# Design review: an antibody Fv against an ABM domain-containing protein

Target, an ABM domain-containing protein from Gammaproteobacteria: MSQNVVEIVKFKLAPGVSEQDFLPLNEAFQAFIAEQPGLLYRSLAKQPDNHGYIDVIYWQSMEDSKRTAEAFNNSAACMDFLALIDKDSVVMTHNMIIAQSACTG

Starting Fv: VH: QVQLQQSGPRLVRPSQTLSLTCAISGDSVRSPLAIWSWIRQSPSRGLEWLGRTEFTPRVRNDYAVSVKSRITVNPDTSRNQFTLQLNSVTPEDTALYYCARLLIEVPEWRRLFEYWGQGTLVTVSS VL: QSALTQPASVSGSPGQSITISCTGTSSNIGGGNPVSWYQQHPDKAPKVLLYEAEPANSGVSSRFSGSKSGNTASLTISGLQAEDQADYHCSSKLDSRTRVFGGGTKLTVL

Co-folded model of the target and the binder:
């Protein structure tokens, strides 16, 4: 059985980009990722004290996460989203999930 | 294949402006996955990152604190190149100057200086 | 006085393994900033060698490997060869928009 994975991406917006400019492109990115096989859940959070954003993405497996990351490069919506991010601020980790609670609707 | 070809003077007088050019082939200075950088090297300082320029969605520049008051890095989209200008040079600015591309490798988000120019040895003396 | 500290020199004999350290602070390497390594032969531009623990590309020998613990990143060269004689530089982010190189380490193969 494949191990579930949590992908954590920390990033800041590019200098001069407002959250108002960013959120519509995040909606387009959300549509992209919702169609990806193996997506379990995504939460985009804003860090306190102007430290940027955290994108928390749960995947069925590491393979699903990696396949989606490669599909990212071929999506116009993802490229538009990328243009609003400070590319040099991105820190990404993938972590095996060793415990989680049941999700209730 | 990406190549970076440098040009500019090898001798500059103190108090003058050092100007160098890095011509890009095999890529665009407007590339959204690239950050175009200047780095210099001297025996006393080793490799010293000076500054960078990038295009996303507009030109953005960042400079090392040590040179921030004197440095300008500019893209030139019409010639597919970027330049370094360092004002008010002193003999301490004598160094081997490199341009380099910092590539943003998606999807892993690796950041690597994978292509460097050939280097230009600039001497600042009377 | 780079913010990243490397030993000035390291030596080894052919076939040995050697390690070169790169030490920063909790605000850069210790804070999780990625470390990259560059090899520079005499009269040549630096060439990218590693990103974090892994070779930067397929052209880099698997004899080169990296690790990071606390505030220190390390480059290990196994099976040392004469061609490995070069300067080695580490690099990382200094802050959100700027970068820094270590002071450099001269490797001599005896």

Binder residues carry H: or L: for the heavy or light chain, numbered sequentially along each, and target residues have no prefix. All structures and binding effects described here were computed, and none was measured.

The site comprised a helical surface including A69, F72, L82 and A83, a loop around P15, and the charged stretch D86, K87 and D88, followed by V90 and M92. In the starting design, CDR-H3 lay across the helical surface and reached M92, while CDR-H2 and CDR-L3 met the loop and the charged stretch.

## 1. H:I104→E

H:I104 in CDR-H3 rested against K87. Glutamate was predicted to impair binding severely, and the starting design remained the current lead. The mutant could not be placed reliably on the target, so its contacts were unknown. Possibly this position needed a nonpolar surface against the lysine's hydrocarbon stem and could not bury a charge.

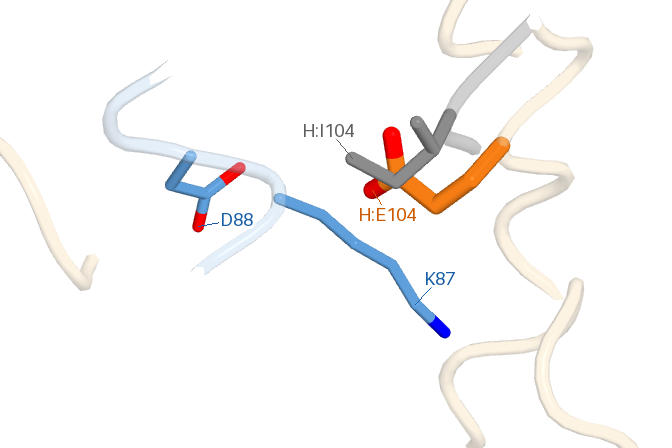
H:I104→E near K87 and D88, with the old side chain gray, the new one orange and target residues blue. Each close-up shows one of several predicted models, with close polar atoms joined by dashes; only those that persist from model to model count as bonds in the text.

## 2. H:R111→M

H:R111 in CDR-H3 lay against D88, formed a salt bridge with it and hydrogen-bonded to the V90 backbone. The replacement was computed to be favorable, and this mutant became the current lead.

Methionine gave up those polar bonds and settled against K87 and D88. H:W109 gained a hydrogen bond to the K87 backbone, while H:P32 lost its backbone bond to K87 and reached M79. With other arginines already paired with D88, a flexible, neutral side chain may have fitted better than another positive charge.

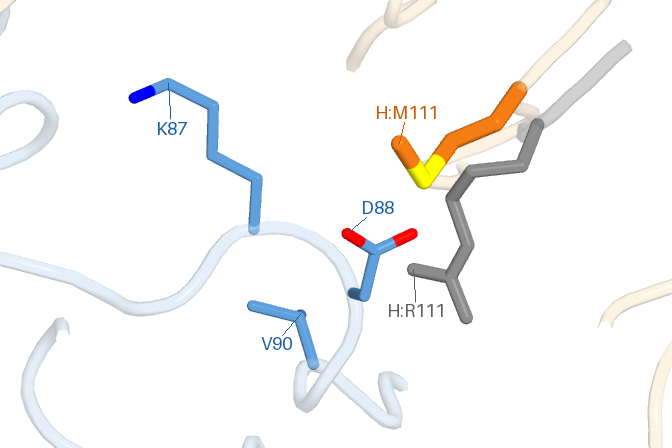
H:R111→M beside K87, D88 and V90.

## 3. H:R60→F + L:R99→H

H:R60 in CDR-H2 touched A14 and P15 and hydrogen-bonded to the P15 backbone, while L:R99 in CDR-L3 formed a salt bridge with D88. Predicted binding was essentially unchanged, and neither replacement was kept.

Phenylalanine still covered A14 and P15, but histidine made no lasting contact. New salt bridges joined H:R58 to D21 and L:K93 to D88, the latter replacing a backbone hydrogen bond. Gains may have offset losses, though the two replacements could not be judged separately.

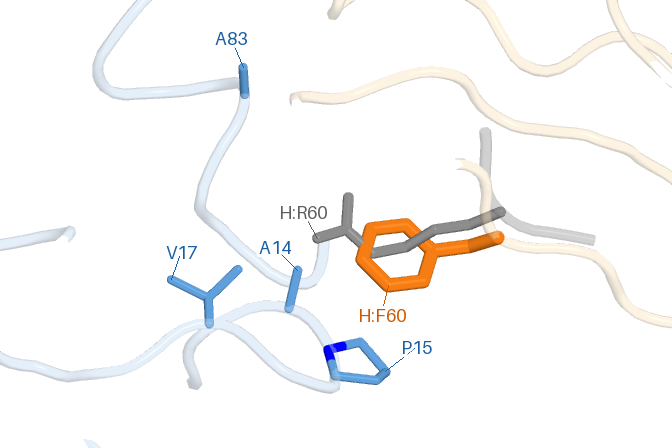
H:R60→F with A14, P15, V17 and A83.

## 4. L:L94→A

L:L94 in CDR-L3 had no persistent contact with the target. Alanine was computed to be neutral and was not adopted. It made no contact either, suggesting that side-chain size mattered little here.

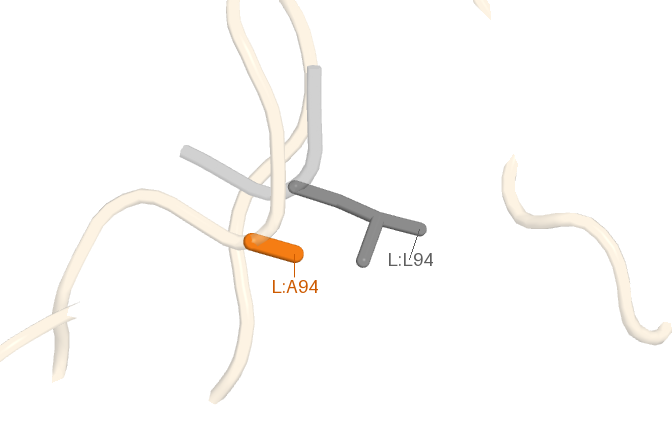
L:L94→A, with no target residue close enough to draw.

## 5. L:R99→Y

This replacement removed the arginine's salt bridge to D88. The mutant was expected to be a stronger binder and became the current lead.

Tyrosine only grazed D88. Elsewhere, H:P32 reached A83 and regained its backbone hydrogen bond to K87, and H:I35 met K87. H:T56 left A83, and H:M111 lost its contacts with K87 and D88. The benefit may have come from this resettling of the interface. Charge removal alone was an uncertain explanation, since histidine had brought no gain when paired with H:R60→F.

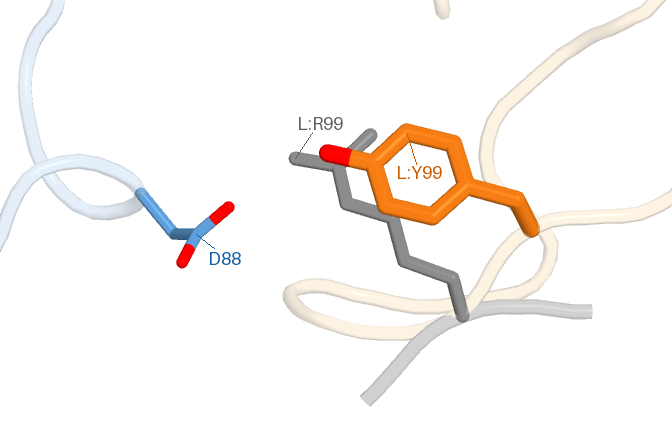
L:R99→Y beside D88.

## 6. H:R60→N

In the current lead, H:R60 touched P15 and now formed a salt bridge with D86. Asparagine was predicted to impair binding, so arginine stayed.

The shorter side chain kept P15 but lost D86. Backbone hydrogen bonds from H:P32 and H:F55 to K87 also disappeared, although L:Y99 gained a hydrogen bond to D88. Lost reach and charge probably contributed. Bulky phenylalanine had been tolerated, but alongside another replacement and before the D86 bridge had formed.

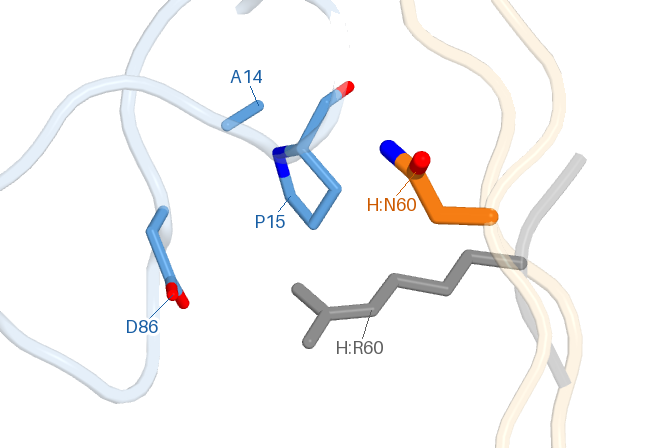
H:R60→N with A14, P15 and D86.

## 7. H:P57→V

H:P57 in CDR-H2 sat against V17 and L84. Valine made no appreciable difference to predicted binding and was not kept. It retained V17 but not L84, and H:T56 lost a hydrogen bond to K87. Another small nonpolar residue apparently served about as well.

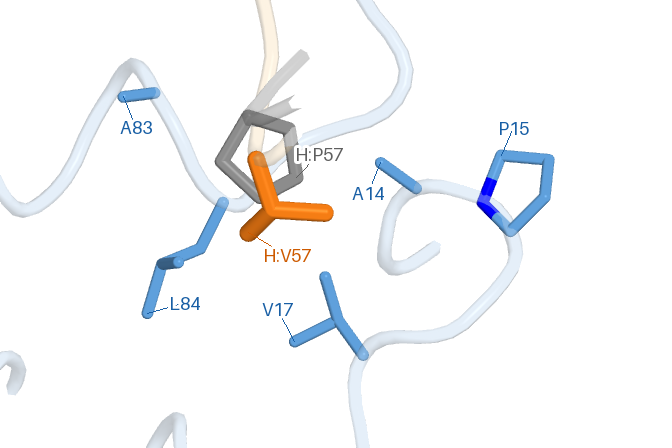
H:P57→V among A14, P15, V17, A83 and L84.

## 8. H:E54→V

H:E54 in CDR-H2 formed a salt bridge with K87 while lying near the like-charged D88. This mutant was expected to be a weaker binder, and glutamate was retained.

Valine scarcely reached K87, which also lost its hydrogen bonds with H:P32 and H:T56 and its contact with H:I35, though it met H:M111 again. Glutamate probably helped organize the polar surroundings of the lysine, outweighing any repulsion from D88.

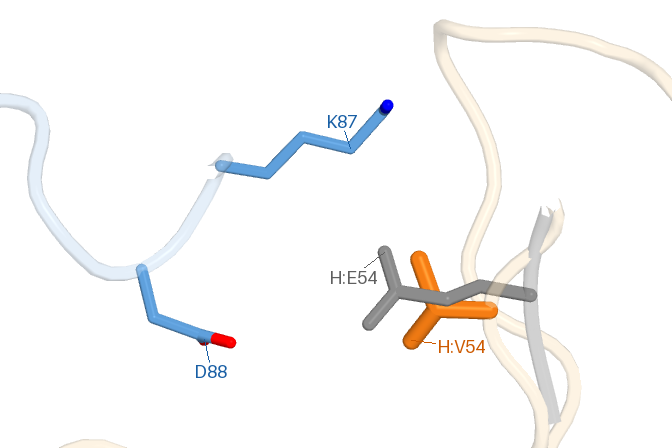
H:E54→V beside K87 and D88.

## 9. H:F55→A + H:E114→D

H:F55 in CDR-H2 hydrogen-bonded to K87 through its backbone, whereas H:E114 in CDR-H3 had no stable target contact. Together the replacements were predicted to improve binding, and both entered the current lead.

Neither new residue engaged the target steadily. H:T56 shifted from A14 to A83 and now bonded to K87 through its backbone, H:P57 met A14, and H:P32 lost its bond to K87. Removing the aromatic ring may have let CDR-H2 resettle, but neither replacement could be credited alone.

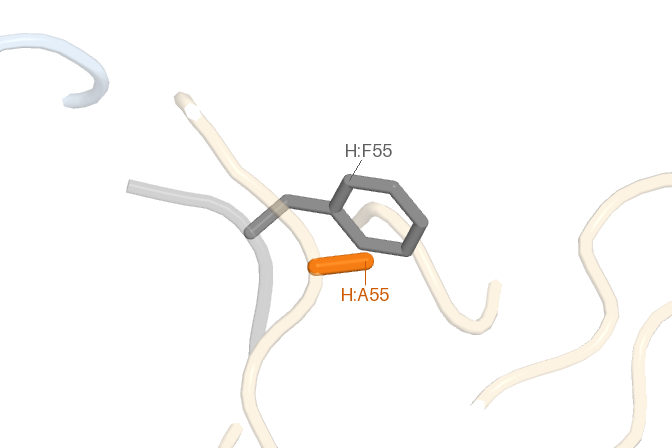
H:F55→A, with no target residue within drawing distance.

## 10. L:S96→R

L:S96 in CDR-L3 made only glancing contact with D88. Computed binding stayed about level with arginine, which was not adopted. The new charge lay near the target's K12, and H:R58 lost a contact with G16. Any repulsion from K12 seemed too weak to matter.

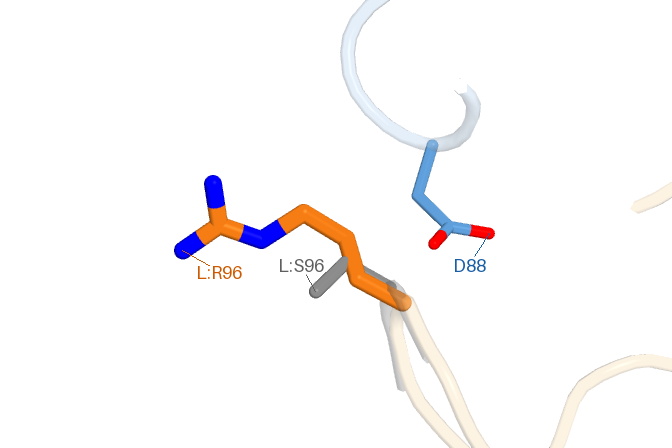
L:S96→R near D88.

## 11. L:S96→T

The same serine, at the fringe of D88, was exchanged for threonine. No real change in binding was predicted, and serine stayed. Threonine brushed D88 in the same way, so its extra methyl group apparently added nothing useful.

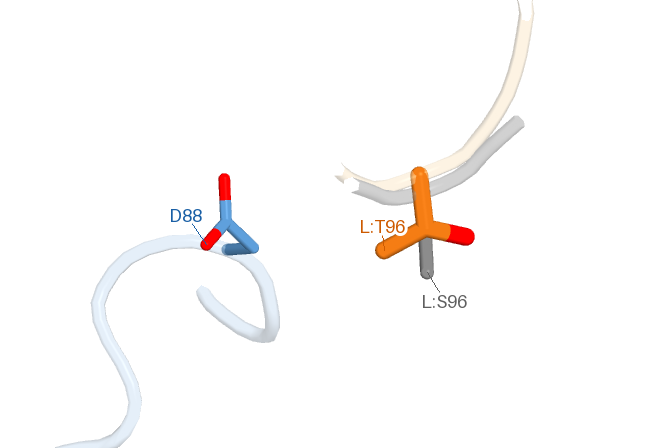
L:S96→T near D88.

## 12. H:L103→Q

H:L103 in CDR-H3 did not engage the target consistently. The mutant was expected to bind about as well as the current lead and was set aside. Glutamine found no target partner, and H:R58 lost its G16 contact. Unlike neighboring H:I104, this position appeared to contribute little to the interface.

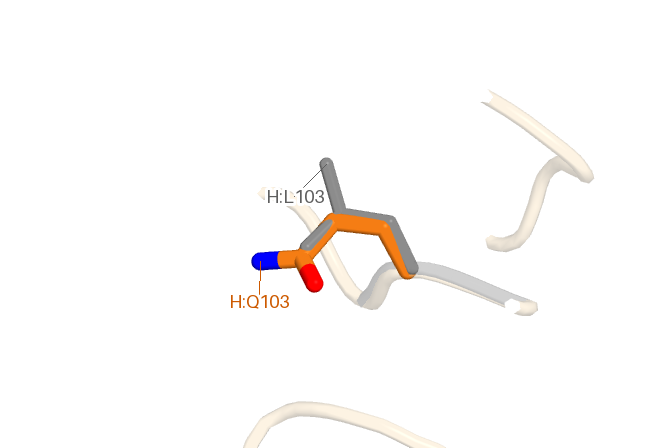
H:L103→Q, with no target residue near enough to show.

## 13. H:P107→S

H:P107 in CDR-H3 leaned on A69. Serine was computed to be favorable and was carried into the current lead.

It made only light contact with A69, M92 and H94. Meanwhile, K87 lost its salt bridge with H:E54 and its bond to the H:T56 backbone, and H:R58 left G16. These contacts did not explain the gain, although releasing proline's backbone constraint may have relaxed the loop.

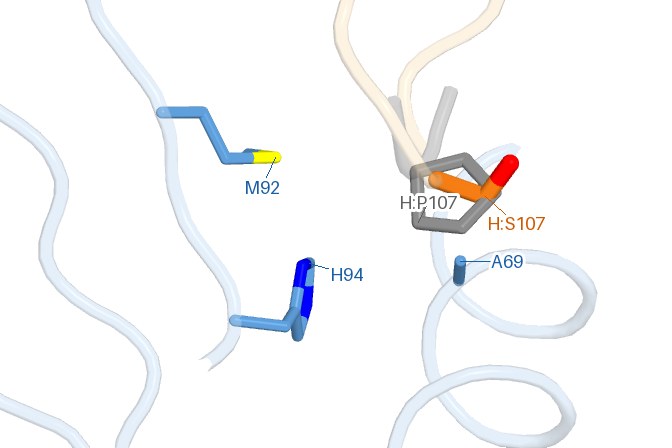
H:P107→S with A69, M92 and H94.

## 14. H:P57→V

This replacement recurred in a background where H:P57 rested on A14. It was again computed to be neutral, and proline stayed. Valine touched A83 while H:T56 lost that contact, and H:E54 regained its K87 salt bridge and moved clear of D88. Restoring that bridge was evidently not enough to improve predicted binding.

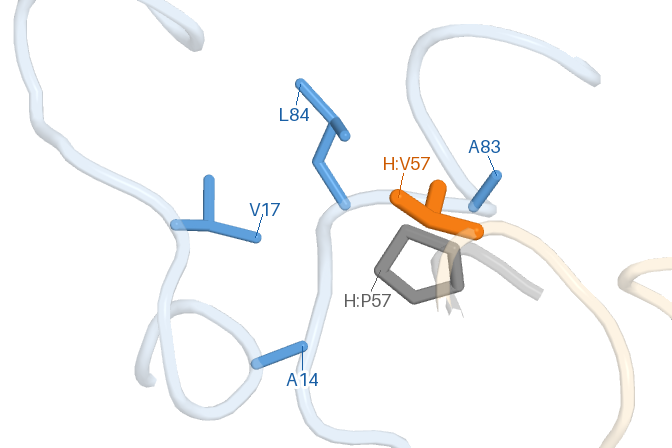
H:P57→V among A14, V17, A83 and L84.

## The best design and what the predictions favored

The best design came from mutant 13 and carried H:F55→A + H:P107→S + H:R111→M + H:E114→D + L:R99→Y. It was expected to be a far stronger binder than the start, and its interface was modelled with confidence.

Final Fv: VH: QVQLQQSGPRLVRPSQTLSLTCAISGDSVRSPLAIWSWIRQSPSRGLEWLGRTEATPRVRNDYAVSVKSRITVNPDTSRNQFTLQLNSVTPEDTALYYCARLLIEVSEWRMLFDYWGQGTLVTVSS VL: QSALTQPASVSGSPGQSITISCTGTSSNIGGGNPVSWYQQHPDKAPKVLLYEAEPANSGVSSRFSGSKSGNTASLTISGLQAEDQADYHCSSKLDSRTYVFGGGTKLTVL

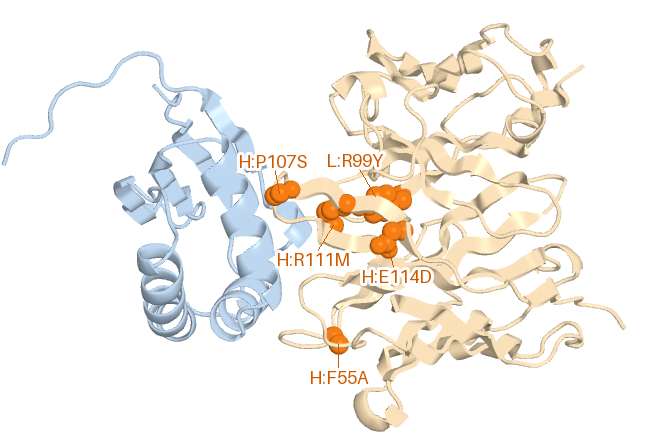
The final complex, with the target pale blue, the binder pale orange and side chains that differ from the start as orange spheres.

The predictions favored nonpolar cover over the helical surface. H:P32 and H:L33 lay on M79 and L82, H:V106 on A69 and F72, and H:I104 on K87. H:W109 spanned L82, K87, V90 and M92 and hydrogen-bonded to the K87 backbone. Of these binder positions, only H:I104 was varied, so the case for the others rested on modelled contacts.

The target's acidic residues were met by positive side chains: H:R60 and L:R97 at D86, and H:R52, L:K93 and L:R97 at D88. More charge was not always better, since methionine at H:111 and tyrosine at L:99 were preferred to arginines that also bridged to D88. Serine was favored over proline at H:107, as was the pairing of H:A55 with H:D114, while the replacements tried at H:57, H:103, L:94 and L:96 made little difference.

The changes to avoid, on these predictions, were an acidic residue in place of isoleucine at H:104, a small hydrophobic one in place of glutamate at H:54, and a short, neutral one in place of arginine at H:60.